# Fitting a nanobody to a helical patch on an HsdR protein

How does a binder grip a surface with so little to hold? The site on this putative type I site-specific deoxyribonuclease (HsdR family, from Bacillaceae) spans two helices and their neighbouring loops. Small alanines and a few larger hydrophobic residues lie among charged and polar groups, so a binder must cover nonpolar surface while accommodating its polar surroundings.

Target sequence, possibly a single domain: MIPNRLQYPFYQLFQQLLPDEEHKDAIDALTHLVTDIIAEESLAIDWVNKEDVKREMRKKIKKQLRASIIPKDQLESVTQQIMSLAMVHYKR

Starting nanobody: QVQLQESGGGLVQAGGSLRLSCAASGSISSIISMGWYRQAPGKQRELVAVIFESSKRYADSVKGRFTISRDNAKNTVYLQMDSLRPEDTAVYYCNANVDSRDVEEYWGQGTQVTVSS

Modelled complex:
């Protein structure tokens, strides 16, 4: 994929987590899956200040990561990094 | 709805090989990953291998001996188990994750693998 400006920080995160060339398609898929969730959930007005929206976004992201090749012992840490990126880059 | 049907388990001597198969049916276009877990008596179920897109991940205890692969035409995932050891004895479960607005996890019934000394 060619990530857009909103996707690029997440694409970089997954590249760092999965550096081997064999993971190129997985990185593309994870970037799409995660940014689609964020794009949909961030449509709520002032969502960065709404705990119910953040909680739902986090839950959906974590489930997607658990369904992939991300090791179980890294799920909480990676989810937290994705939430931090979302609050910075998808804030309006 | 996804149904998973495992096959290929059995009794084998240490050093031998087995090939497990897991055929998926139903709403298979929504499957995002498939894999194998195993559970020995008195132990927790542990990941053996998972395939997501073209990427694969293995438990450290099976790296170099087990290979996960997928035949997309048959919607089937395989676990080739070589150089089997008595400690590989377990019930092996097929697992699939399905994305249908929320990620749902599906499990097969399990197939027994017994490795004798």
């Amino acid at each position: 994929m060619i990530p857009n400006r909103l996707q690029y920080p997440f694409y970089q995160l997954f590249q760092q987590l999965l550096p081997d060339e064999e993971h190129k398609d997985a990185i593309d898929a994870l970037t799409h899956l995660v940014t689609d969730i964020i794009a949909e959930e961030s449509l709520a007005i002032d969502w960065v200040n709404k705990e119910d929206v953040k909680r739902e976004m986090r839950k959906k992201i974590k489930k997607q990561l658990r369904a992939s090749i991300i090791p179980k012992d890294q799920l909480e840490s990676v989810t937290q990094q994705i939430m931090s990126l979302a609050m910075v880059h998808y804030k309006r | 709805q996804v149904q998973l049907q495992e096959s290929g388990g059995g009794l084998v001597q240490a050093g031998g090989s087995l090939r497990l198969s897991c055929a998926a049916s139903g709403s298979i276009s929504s499957i995002i990953s498939m894999g194998w877990y195993r559970q020995a008596p008195g132990k927790q179920r542990e990941l053996v291998a998972v395939i997501f897109e073209s990427s694969k991940r293995y438990a450290d205890s099976v790296k170099g001996r087990f290979t996960i692969s997928r035949d997309n035409a048959k919607n089937t995932v395989y676990l080739q188990m070589d150089s089997l050891r008595p400690e590989d004895t377990a019930v092996y479960y097929c697992n699939a994750n399905v994305d249908s607005r929320d990620v749902e996890e599906y499990w097969g019934q399990g197939t027994q693998v017994t490795v004798s000394s």

Every structure here, and every judgement of whether binding rises, falls or holds, comes from computation rather than experiment. Residues are numbered sequentially along each chain, not by an antibody scheme.

At the start, the binder's CDR2 loop sets Phe52 against target Ala26, Ala29, Leu30, Leu33, Ser68 and Ile69. CDR1 meets target Ala67, and CDR3 reaches Lys63, Gln64 and Ala67. All mutations are in the binder, and each variant is built on and compared with the best design so far.

## E53F and S55A

Does this CDR2 pair improve binding, or is it a liability?

Prediction: It improves binding. Phe53 covers target Asp25, Ala26 and Ala29 as glutamate did, but without placing a negative charge beside Asp25, which plausibly helps. Ala55 gives up serine's hydrogen bonds to target Glu22 and His23 while still touching Ile69, and binder Ser54 gains hydrogen bonds to Asp25. The credit cannot be divided, and both mutations are carried forward.

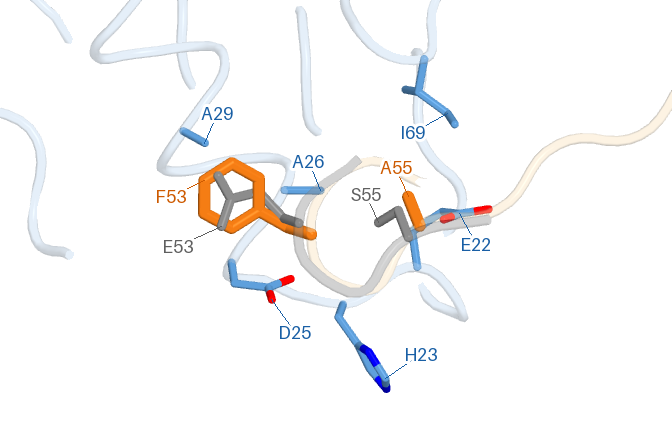
E53F and S55A near target Glu22, His23, Asp25, Ala26, Ala29 and Ile69, with old side chains gray, new ones orange and target residues blue. Each close-up shows one of several predicted models, with close polar atoms joined by dashes; a bond that most other predictions lack is treated as absent in the text.

## V103I

Would V103I, in CDR3, make the binder better?

Prediction: Probably not; it looks unchanged. Isoleucine keeps valine's contacts with target Lys63 and Gln64, reaches Ala67, and hydrogen-bonds to Lys63 through its backbone. Extra contacts need not bring a gain, and Val103 stays.

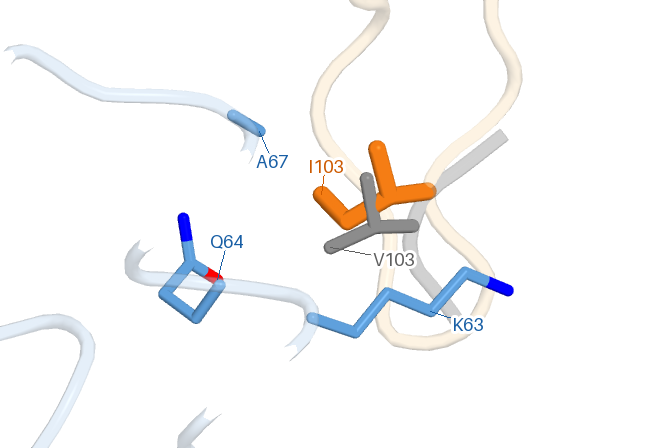
V103I beside target Lys63, Gln64 and Ala67.

## S33W and D102N

What is the best estimate: do S33W and D102N strengthen, weaken or preserve binding?

Prediction: They weaken it greatly, by this estimate. The variant finds no reliable placement on the target. In CDR1, Ser33 had hydrogen-bonded to the backbone of target Ala67, where tryptophan may be too bulky. In CDR3, neutral asparagine cannot reproduce Asp102's salt bridge to target Lys63. Either could be responsible, and neither is kept.

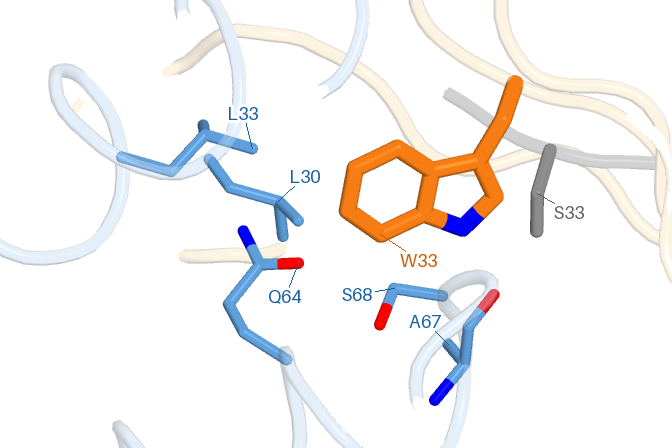
S33W with target Leu30, Leu33, Gln64, Ala67 and Ser68.

## F52M and N97T

If F52M and N97T went into the binder, would the complex be more or less stable?

Prediction: Much less stable. Flexible methionine misses target Leu33 and Ser68, which the flat ring reached, and CDR3's Thr97 only grazes Ala67, where asparagine rested. Elsewhere, the bonds from binder Ser54 to Asp25 and from Asp102 to Lys63 disappear, while binder Asp99 approaches the like-charged target Asp36. The whole interface seems to shift, and the pair is dropped.

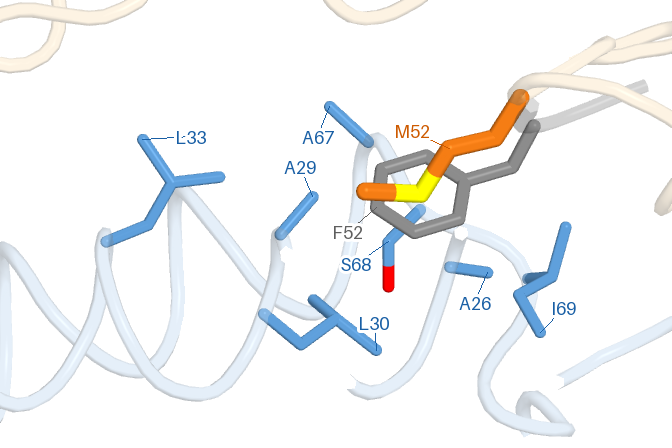
F52M among target Ala26, Ala29, Leu30, Leu33, Ser68 and Ile69.

## F53V and S54P

What's the verdict on F53V with S54P?

Prediction: Unfavourable, with much weaker binding. Short, branched valine only brushes target Asp25 and leaves Ala26 and Ala29. Proline touches Asp25 but has neither a hydroxyl nor a backbone NH, so Ser54's hydrogen bonds vanish. Both losses may matter, and neither mutation stays.

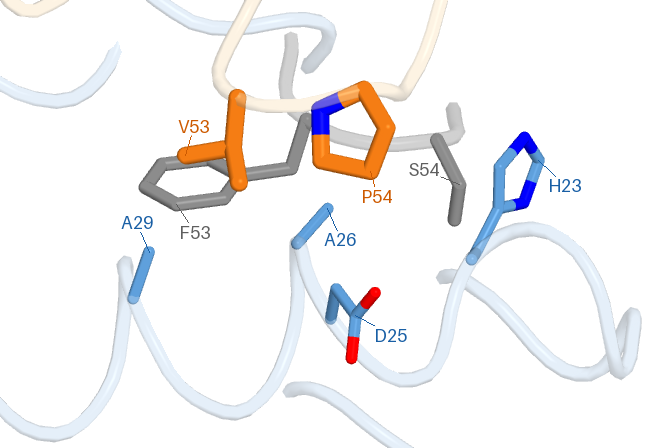
F53V and S54P beside target His23, Asp25, Ala26 and Ala29.

## S33R and F53S

Does the S33R, F53S variant bind less well than the best design so far?

Prediction: Yes, far less well. Arg33 lies against target Ala67 and Ser68, bonding to the backbone of Ser68 instead of Ala67. Ser53 falls short of target Ala29. Binder Ser54 and Asp102 also lose their bonds to Asp25 and Lys63, suggesting a disturbance beyond the mutated positions. The pair is set aside.

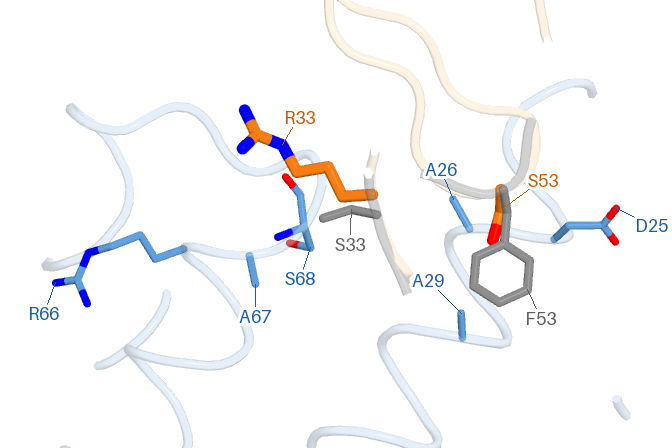
S33R and F53S with target Asp25, Ala26, Ala29, Arg66, Ala67 and Ser68.

## S33D and F52L

Do S33D and F52L improve binding, or are they a liability?

Prediction: They are a severe liability. No convincing complex emerges, so any explanation rests on the old contacts. Aspartate cannot normally donate a hydrogen bond to the backbone of target Ala67 as serine can, and leucine may cover less of the hydrophobic patch than Phe52. Both are discarded.

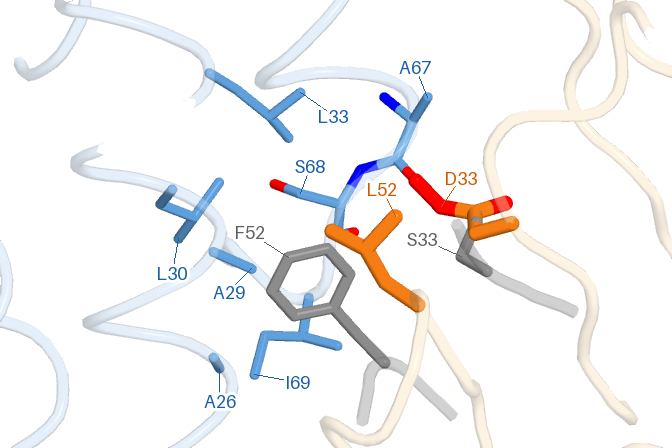
S33D and F52L near target Ala26, Ala29, Leu30, Leu33, Ala67 and Ile69.

## F53Y

Would F53Y make the binder better?

Prediction: Probably not; it looks about the same. Tyrosine covers the same target Asp25, Ala26 and Ala29, and its hydroxyl gains no target partner. Binder Val50 now touches Ile69 and binder Ser100 bonds to Gln64, without evident benefit. Phe53 remains.

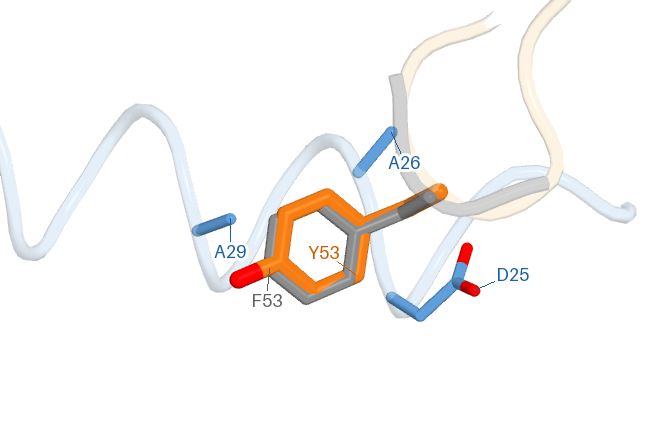
F53Y against target Asp25, Ala26 and Ala29.

## N97Y

By the best estimate, does N97Y strengthen, weaken or preserve binding?

Prediction: It strengthens binding. Both residues rest on target Ala67, but a broad ring probably covers its methyl group better than a small polar amide. Binder Val50 also gains contact with target Ile69, and binder Asp99 hydrogen-bonds to Gln64. This gain belongs to one mutation, and Tyr97 is carried forward.

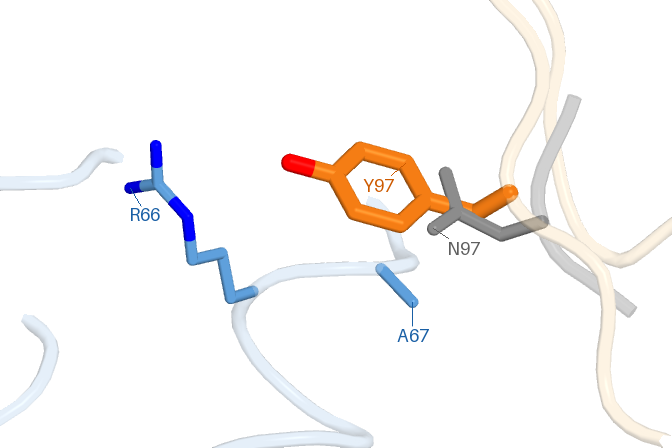
N97Y beside target Arg66 and Ala67.

## F52Y, F53Q and D99L

With F52Y, F53Q and D99L, would the complex be more or less stable?

Prediction: Less stable. Tyr52 loses target Leu33, Gln53 holds only Ala29, and Leu99 gives up the bond to Gln64 without finding a steady partner. Binder Ser54 loses backbone hydrogen bonds with Glu22 and Asp25, although binder Lys56 gains one to His23. No single culprit can be identified, and the set is not kept.

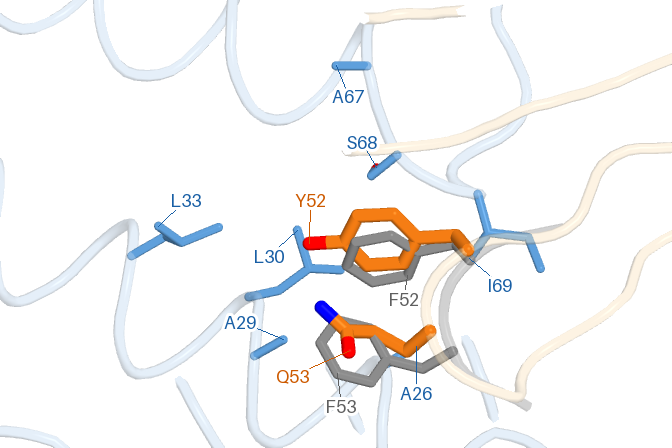
F52Y and F53Q with target Ala26, Ala29, Leu30, Leu33, Ser68 and Ile69.

## F52Y and A55S

What's the verdict on F52Y with A55S?

Prediction: Neutral, with binding essentially unchanged. Tyr52 retains target Ala26, Leu30, Ser68 and Ile69 but loses Ala29 and Leu33. Ser55 restores a hydrogen bond to target His23, while binder Ser54 loses its backbone bond to Asp25. Gains and losses may cancel, and the best design so far stands.

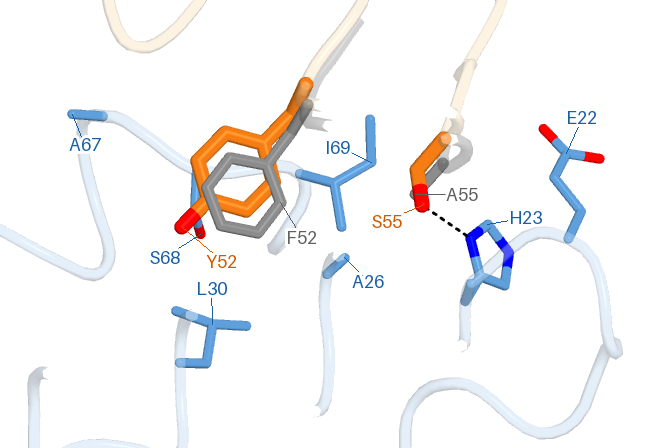
F52Y and A55S near target Glu22, His23, Ala26, Leu30, Ser68 and Ile69.

## F53Q

Does the F53Q variant bind less well than the best design so far?

Prediction: No, about as well. Glutamine spans target Asp25, Ala26 and Ala29 just as phenylalanine does. Because it resembles the original glutamate without the charge, position 53 seems to need reach and neutrality more than a ring. With nothing gained, Phe53 stays.

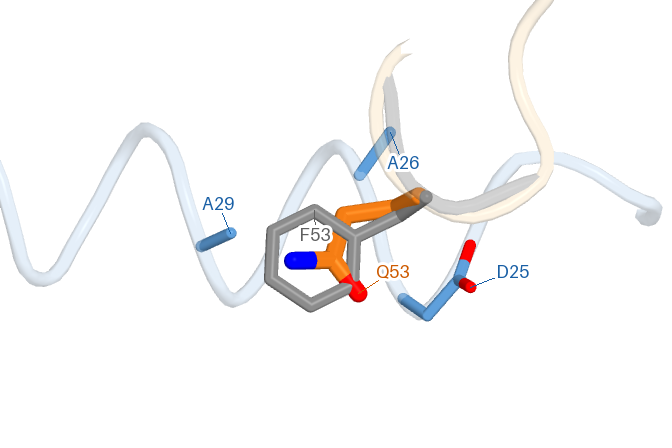
F53Q against target Asp25, Ala26 and Ala29.

## Y97A

Does Y97A improve binding, or is it a liability?

Prediction: It's a liability. Alanine scarcely reaches target Ala67, binder Ile32 loses that contact too, and binder Asp99 releases Gln64. A new salt bridge from binder Arg101 to target Glu40 does not compensate. This supports the idea that bulk at position 97 helps cover Ala67, and Tyr97 is retained.

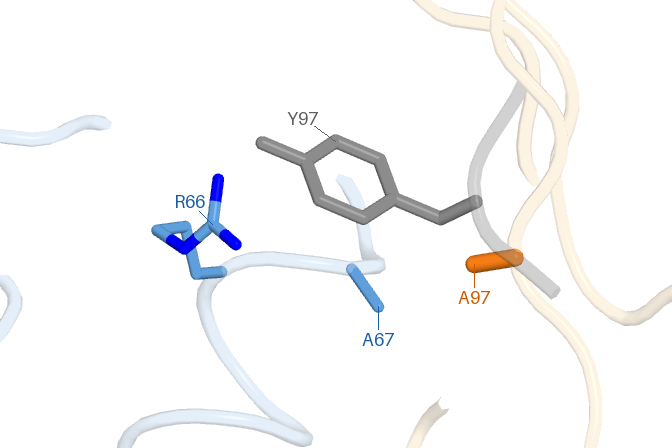
Y97A beside target Arg66 and Ala67.

## S30R, I32L and D99L

Would S30R, I32L and D99L make the binder better?

Prediction: Probably, yes. In CDR1, Arg30 grazes target Leu33 where serine had no steady contact, and Leu32 takes over isoleucine's place on Ala67. Leu99 trades the bond to Gln64 for a faint touch on Leu33. Binder Tyr97 adds target Arg66 and Val103 bonds to Lys63 through its backbone, while Phe52 loses Leu33 and Asp102 loses its salt bridge. These exchanges do not clearly explain the gain, and all three mutations are carried forward together.

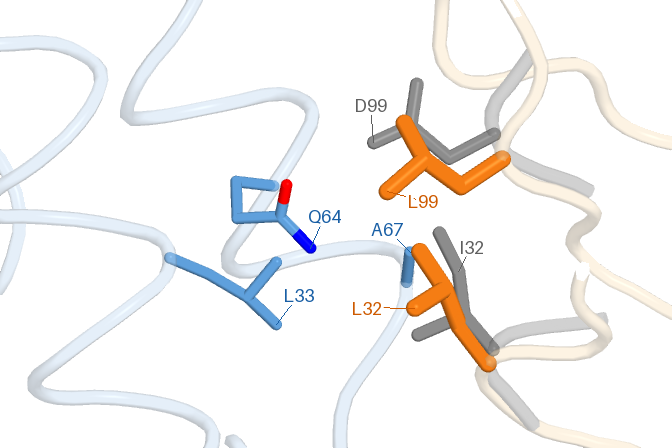
I32L and D99L near target Leu33, Gln64 and Ala67.

## I51V, F52Y and F53G

Do I51V, F52Y and F53G strengthen, weaken or preserve binding, by the best estimate?

Prediction: They weaken it sharply. The binder adopts no trustworthy bound position. Ile51 had no steady target contact, and Tyr52 was tolerated alongside A55S. Suspicion therefore falls on glycine, which removes the side chain covering target Asp25, Ala26 and Ala29 and may loosen CDR2, but it is not tested alone. None is kept.

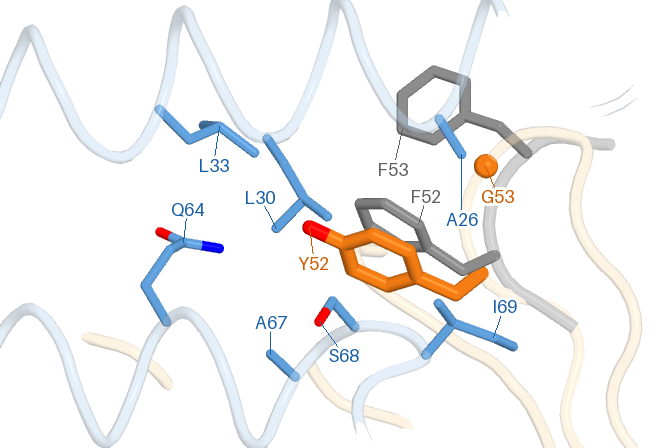
F52Y and F53G, laid onto the earlier design's pose, with target Ala26, Leu30, Leu33, Ser68 and Ile69.

## R57F

If R57F went into CDR2, would the complex be more or less stable?

Prediction: Less stable. Arginine lies along target Ile69 and Pro71 and hydrogen-bonds to the backbone of Ile69. Phenylalanine cannot make that bond and only skims Pro71. This loop apparently suits a long side chain with a donor at its tip, and Arg57 stays.

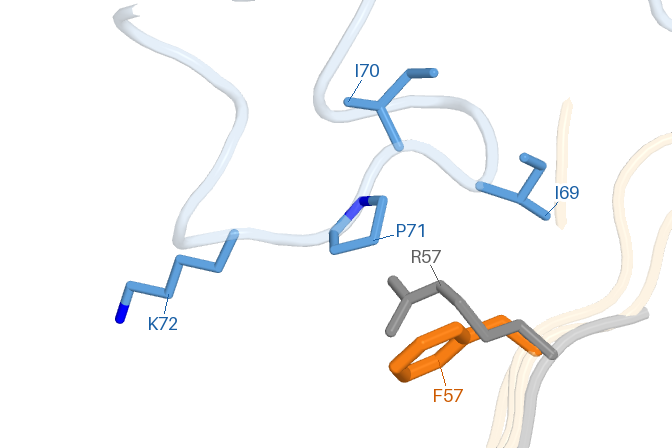
R57F beside target Ile69, Ile70, Pro71 and Lys72.

## The resulting design

The overall best carries S30R, I32L, E53F, S55A, N97Y and D99L. It is predicted to bind far better than the starting nanobody, with a confidently modelled interface.

Final sequence: QVQLQESGGGLVQAGGSLRLSCAASGSISRILSMGWYRQAPGKQRELVAVIFFSAKRYADSVKGRFTISRDNAKNTVYLQMDSLRPEDTAVYYCNAYVLSRDVEEYWGQGTQVTVSS

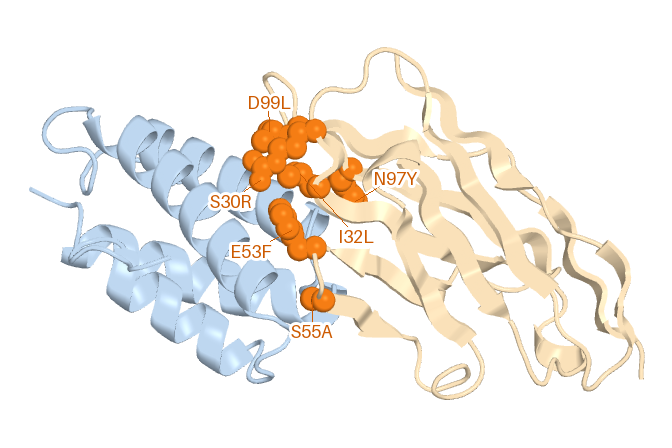
The whole final complex, with the target pale blue, the binder pale orange and side chains that differ from the start as orange spheres.

## What this target wants

The predictions favour an interface built around CDR2. Binder position 52 suits an aromatic ring over target Ala26, Leu30, Ser68 and Ile69, and position 53 a long or aromatic, uncharged side chain over Asp25, Ala26 and Ala29. Ser54 supplies hydrogen bonds to Asp25, small Ala55 fits beside His23 and Ile69, and Arg57 holds the backbone of Ile69.

Around target Ala67, they favour a large ring at binder position 97, an aliphatic residue at 32 and a small hydrogen-bond donor at 33. Valine or isoleucine serves at 103, against target Lys63.

They argue most directly against alanine at 97 and phenylalanine at 57. Replacing Ser33, putting a nonaromatic residue at 52, placing a short or acidic one at 53, or introducing proline at 54 also looks risky, although that evidence comes only from combined mutations.